Design review of a minibinder against a bacterial DUF721 domain-containing protein

The target, a DUF721 domain-containing protein: MEGRTVEPVRNILEQIVGQLASPEWLKNVLKVKWRQIVGDQLAKRTLVQKVRDGVVTVIAGSPAIASELQYRKEELKRRIRETTHFEPSEIHIRIGVVKSEETARARNIEQELSRLVLSPRERALIEDAIAPIQDPQLREKVAKVFEQFLRLNQWKRRHGFKECPRCKALYRGSRLYCPVCRVELKKYVGRN

The starting 63-residue minibinder: SIEEFFDFVAEKQLENIGIFRNPDELKKILKVAIGVDKSNLSPEQKEKLYQEVYDNRTREYRR

Predicted complex (target, then binder):
């Protein structure tokens, strides 16, 4: 007999099967995998602007970079298909400003996170989360995701984030509860 | 793949540092993703469901 927890997932699966992948999901997957697709050097000087109607729009930081991307356009289509299971009909290359500020900020946070040491209690949380996972490769991936999450929580506490008294989420602002709990509490009060 | 989904989750945590609420919510998201991975669905169907698992946990509070 299949597990009882599988049946709710199976219902969600049936609701979603047959829907097209959203452009926002595809854009996000491309952004995450972009360095793998184009290589480290080009990734620093390009960005995925949008995905619409099967067309991937890429901004190149200079005419030289745009020419290189244009020359490799068919190779890029193949790598995108292999990496994302999405086959673009066209790659549109534009010359523009590659905003490195957001990319540099994300990289700076990653470097800061790597310096943070997890407490014994935080390590116990990771062990609890991975304990039911049998596959060693999957276990390692899950452990790394949790490790990063916990290091990010340490980072937030050092950067003025508050802890929500209801759900313990770390957030910024002057309100008593995090944005999520504020909405949930409003729903309960307003529904009665 | 499920490995690609976890890479995506890790990168989004760096880009949007408020997207996941607490360890219990992250555990739930990961458990659902593992259940999808073990299903008999095609790789394309699994990818769509990984997207929905992520979007359902984050969408309503992005604004």
């Amino acid at each position: 007999m299949e597990g009882r927890t599988v049946e709710p997932v199976r219902n969600i699966l049936e609701q979603i099967v047959g829907q097209l992948a959203s452009p926002e999901w595809l854009k996000n997957v491309l952004k995450v995998k972009w360095r793998q697709i184009v290589g480290d050097q080009l990734a620093k000087r390009t960005l995925v602007q949008k995905v619409r109607d099967g067309v991937v729009t890429v901004i190149a930081g200079s005419p030289a970079i745009a020419s290189e991307l244009q020359y490799r356009k068919e190779e890029l289509k193949r790598r995108i298909r292999e990496t994302t299971h999405f086959e673009p009909s066209e790659i549109h290359i534009r010359i523009g400003v590659v905003k490195s500020e957001e990319t540099a900020r994300a990289r700076n946070i990653e470097q800061e996170l790597s310096r943070l040491v997890l407490s014994p209690r935080e390590r116990a949380l990771i062990e609890d989360a991975i304990a039911p996972i049998q596959d060693p490769q999957l276990r390692e991936k899950v452990a790394k995701v949790f490790e990063q999450f916990l290091r990010l929580n340490q980072w937030k506490r050092r950067h003025g984030f508050k802890e929500c008294p209801r759900c313990k989420a770390l957030y910024r602002g002057s309100r008593l509860y995090c944005p999520v709990c504020r909405v949930e509490l409003k729903k309960y009060v307003g529904r009665n | 793949s499920i490995e690609e989904f976890f890479d995506f989750v890790a990168e989004k945590q760096l880009e949007n540092i408020g997207i996941f609420r607490n360890p219990d919510e992250l555990k739930k998201i990961l458990k659902v993703a593992i259940g999808v991975d073990k299903s008999n669905l095609s790789p394309e169907q699994k990818e769509k469901l990984y997207q929905e698992v992520y979007d359902n946990r984050t969408r309503e509070y992005r604004r």

The site centred on the target helix bearing L138, K141, F146 and F149, which met the binder's first two helices. The loop between those two reached target K156, F161 and C167, while the third helix lay against target L13, I16 and W25. All structures and binding outcomes here were computational predictions, not measurements. Each mutant carried edits to the binder and was compared with the incumbent, the best design so far.

The first mutant, E3->D, A10->S and L26->Y, was inferior by the score. It could not be placed reliably on the target. Binder E3 had rested on target K141 and binder L26 on target F146 and F149, where a bulkier, hydroxyl-bearing tyrosine may have fitted poorly.

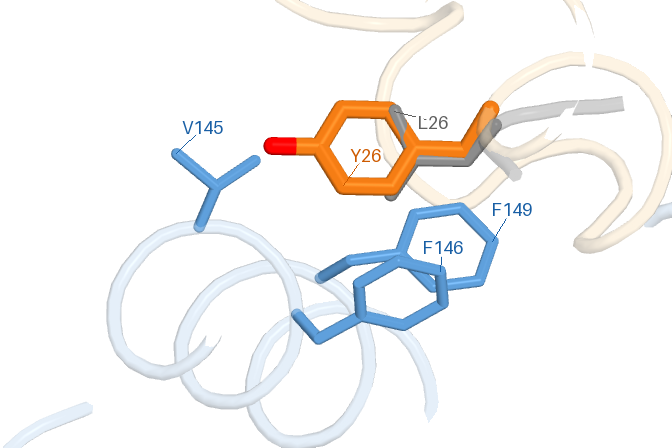
L26->Y is overlaid on the starting pose near target F146 and F149, with the old side chain gray, the new one orange and target residues blue. Only one of the repeated predictions is pictured each time, with dashes for its possible hydrogen bonds; the discussion ignores those that don't recur across predictions.

R21->K, P23->R and Q45->D also proved inferior, with no dependable pose. Binder R21 had contacted target C167, A169 and V180, while binder Q45 had no lasting partner. Replacing P23, early in the second helix, plausibly put an unwelcome charge beside target F146 and F149.

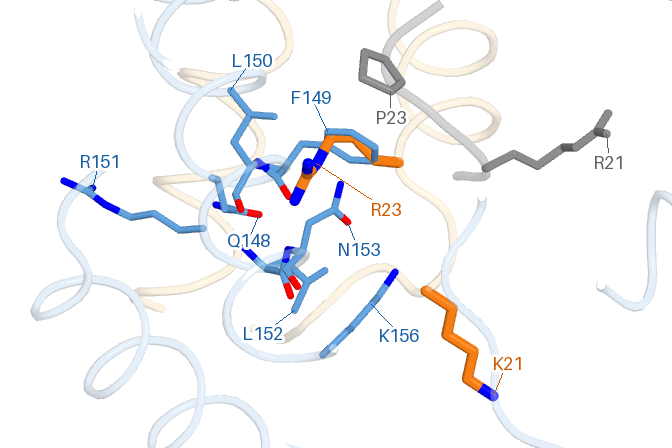
R21->K and P23->R are overlaid on the starting pose near target F149, N153 and K156.

With E3->L and Q13->M, the mutant was far superior by the score and became the incumbent. In the first helix, L3 kept target K141 and added Q137 and L138, while M13 extended from target F149 to V145 and Q148. Nonpolar side chains probably covered this largely hydrophobic face better, though neither edit was tested alone.

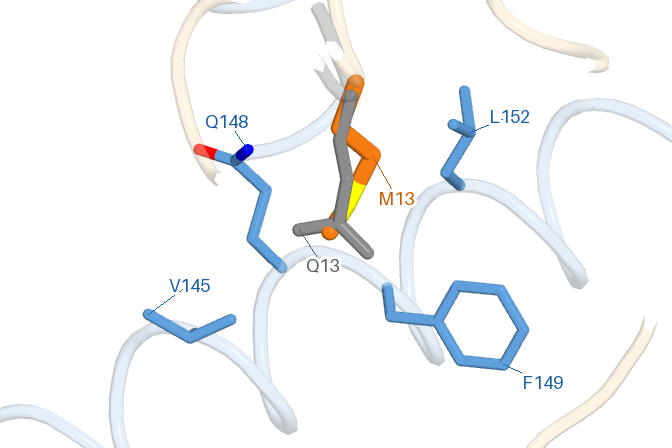
Q13->M is shown with target V145, Q148, F149 and L152.

F6->L, K48->I and E52->A made a superior mutant, and all three were kept. Binder L6 held target K141 and V142 but traded L138 for V145. In the third helix, positions 48 and 52 let go of target F86 and I16, so the contacts did not readily explain the gain.

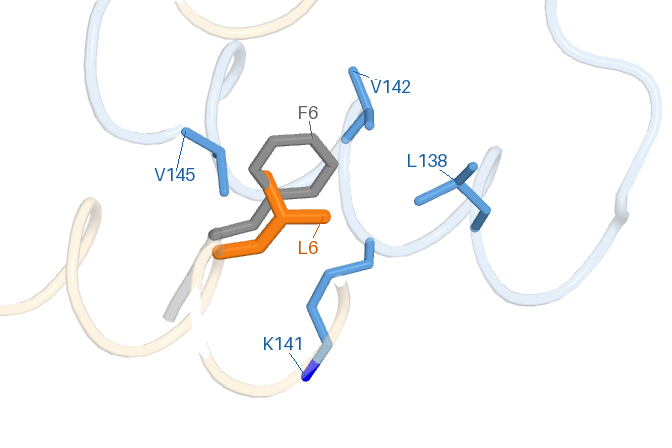
F6->L is shown with target L138, K141, V142 and V145.

The combination of L6->Q, I17->Q and P23->M was far inferior, and its placement was uncertain. Binder L6 had lain against target V142 and V145, and loop residue I17 against target L152, W155 and F161. Polar glutamines likely suited those surfaces poorly.

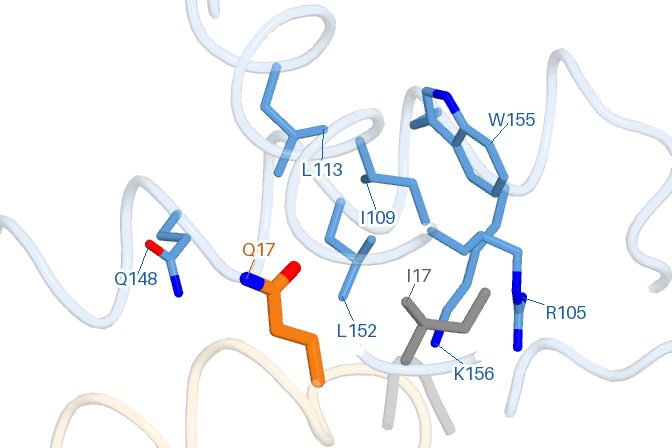
I17->Q is overlaid on the incumbent's pose near target L152, W155 and K156.

E11->Y with M13->I came out inferior. Binder Y11 touched target V32 in place of the glutamate's salt bridge to R35, while binder I13 retained target Q148 and F149. The missing charge pair or the branched isoleucine could have been responsible.

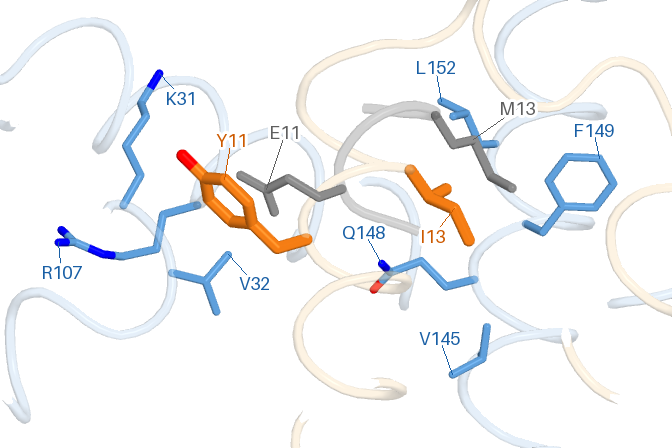
E11->Y and M13->I are shown with target V32, R107, Q148 and F149.

A mutant carrying P23->K, L30->H and Q51->K was far inferior by the score. No trustworthy pose emerged. Binder P23 and L30 had covered target F149 and F146, respectively, and more polar replacements presumably matched those rings badly.

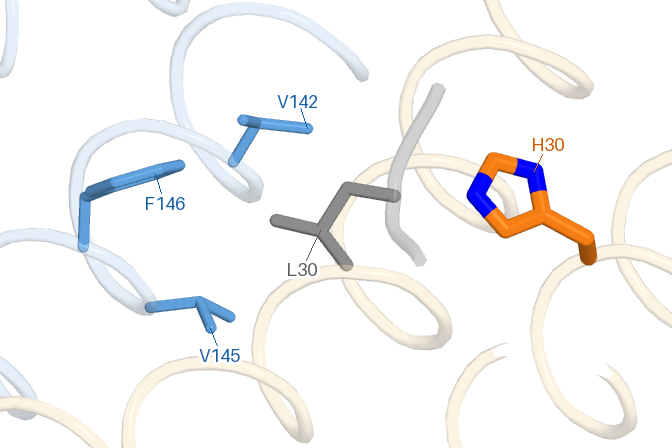
L30->H is overlaid on the incumbent's pose near target V142, V145 and F146.

E4->Q and D7->K together were far inferior and left the pose unresolved. Both first-helix acids had formed salt bridges, E4 with target K33 and D7 with target K141. Removing them, and setting a lysine opposite a lysine, probably spoiled the charge match.

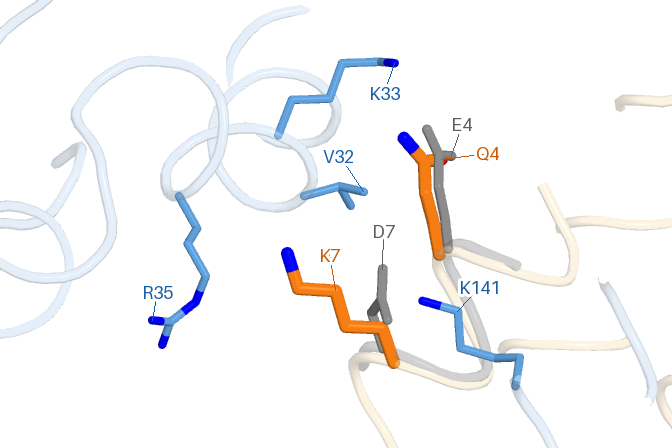
E4->Q and D7->K are overlaid on the incumbent's pose near target K33 and K141.

A10->F, I17->W and G18->A gave an inferior mutant. Binder W17 kept the backbone hydrogen bond to target K156 and reached R105 and I109, but left L152. Binder F10 leaned on target Q148 without the alanine's backbone hydrogen bond. The added bulk may have disturbed a close fit.

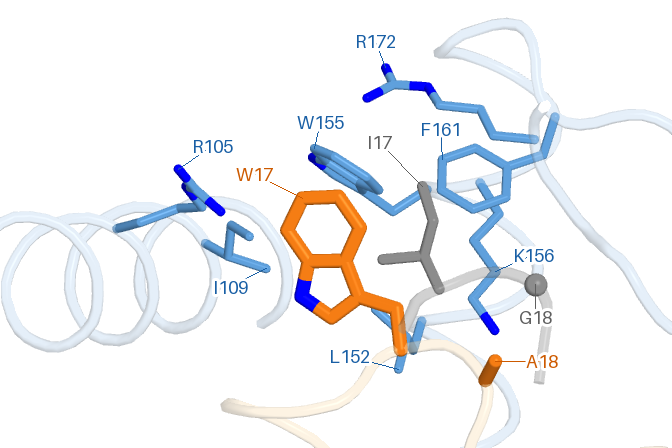
I17->W and G18->A are shown with target R105, I109, L152 and K156.

The pair V9->I and R21->Q was inferior by the score. Binder position 9 only grazed target V145 either way. In the loop, Q21 kept target A169 but lost C167, suggesting that arginine's reach was useful.

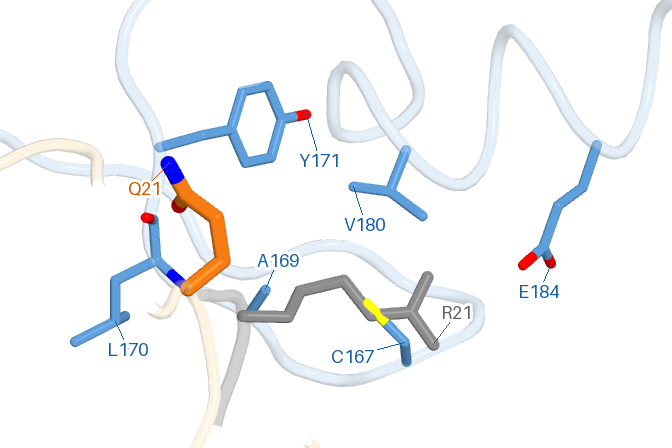
R21->Q is shown with target C167, A169, V180 and E184.

L3->Q, L30->W and Y61->I were far inferior, and the binder adopted a different pose. Its W30 added target L138 and V142 to F146, but Q3 lost the leucine's contacts and I61 lost target V180. Wider contact at one position evidently did not ensure a better overall fit.

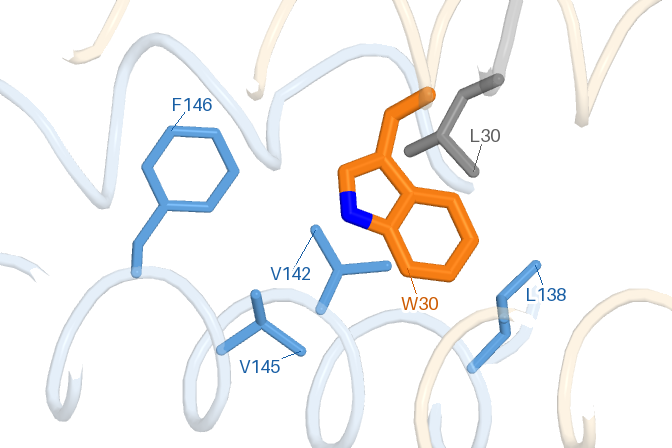
L30->W is shown near target L138, V142 and F146, with the old binder overlaid on the new pose.

E15->F, G18->Q and L26->M were superior by the score and were carried forward. Binder F15 settled against target E102, T103 and A106, which the glutamate had only brushed. Binder Q18 gained target F161, and M26 preserved the contacts with target F146 and F149. Extra packing and removal of an acid near target E102 may both have helped.

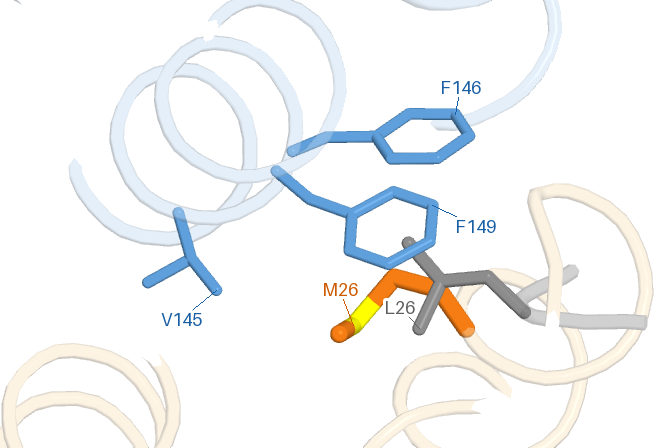
L26->M is shown with target V145, F146 and F149.

With I17->V, Q18->N and Q51->F, the result was far inferior and the pose moved. The shorter V17 had no stable target contact, and N18 exchanged target F161 for a hydrogen bond to K156. Binder F51 reached target V29 and V32 but lost L20 and the hydrogen bond to W25.

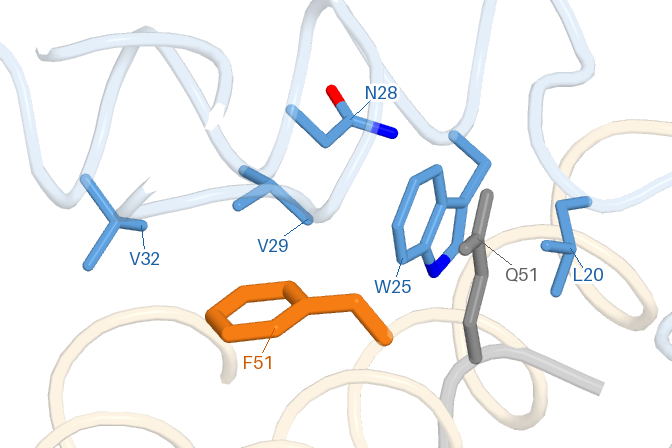
Q51->F is shown with target L20, W25, V29 and V32.

A10->S, P23->I and Y61->F likewise produced a far inferior mutant with a displaced pose. Binder S10 lacked the backbone hydrogen bond to target Q148, and I23 kept target F149 but lost L150. Position 61, now without its hydroxyl, moved from target V180 to target L26 and F86. No single edit could be blamed.

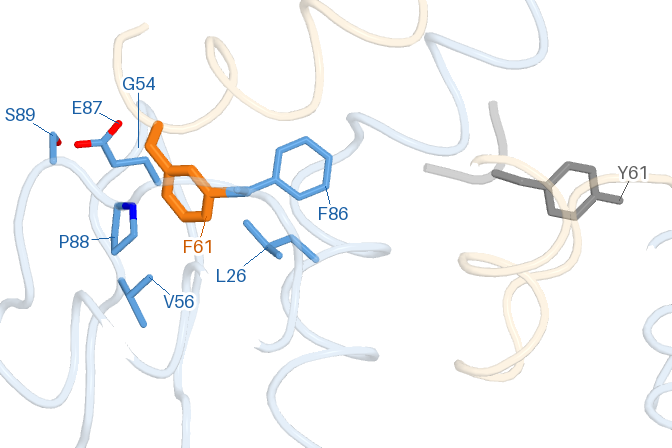
Y61->F is shown near target L26 and F86, with the old binder overlaid on the new pose.

The set M26->P, N40->D and A52->S was far inferior and yielded no reliable pose. Binder N40 had lacked a steady partner, and A52 had touched target I16. Proline at 26 was the likeliest cause, since it could distort the second helix where it met target F146 and F149.

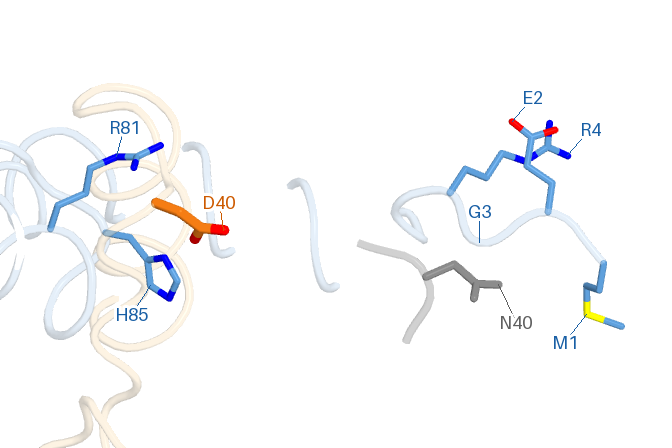
N40->D is overlaid on the incumbent's pose near target R4, R81 and H85.

A10->S with Q51->F was inferior by the score. This time binder S10 kept the backbone hydrogen bond to target Q148 and added another. Binder F51 again gave up target L20 and the bond to W25, which suggested, without isolating the edit, that glutamine suited this position better.

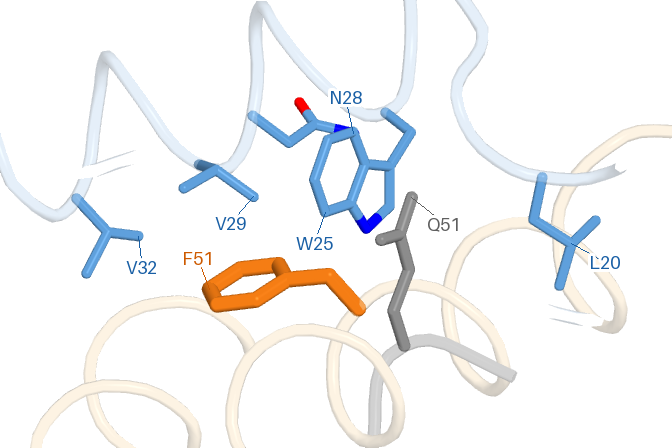
Q51->F is shown with target L20, W25, N28, V29 and V32.

The best design combined E3->L, F6->L, Q13->M, E15->F, G18->Q, L26->M, K48->I and E52->A. It was far superior to the start by the score, and its interface was predicted with confidence.

Its sequence: SILEFLDFVAEKMLFNIQIFRNPDEMKKILKVAIGVDKSNLSPEQKEILYQAVYDNRTREYRR

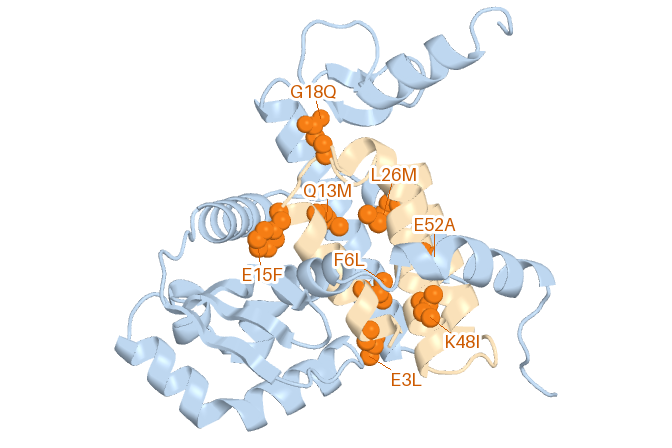
The final complex is shown with the target pale blue, the binder pale orange and side chains differing from the start as orange spheres.

The predictions favored moderately sized nonpolar side chains along the target helix from L138 to L152, supplied by binder L3, L6, M13, P23, M26 and L30. They also favored binder I17 against target L152, W155 and F161, and an aromatic F15 beside target A106. Around this core, the preferred design kept acids at 7 and 11 for target K141 and R35, a long basic R21 near target C167 and E184, a small A10 beside target Q148, and a hydrogen-bonding Q51 for target W25.

Because edits always came in groups, these preferences remained inferences. The predictions argued against polar or charged residues in the core, large rings at binder positions 10, 17, 26 and 30, replacing P23, shortening I17, proline at 26, and reversing the charge that faced target K141.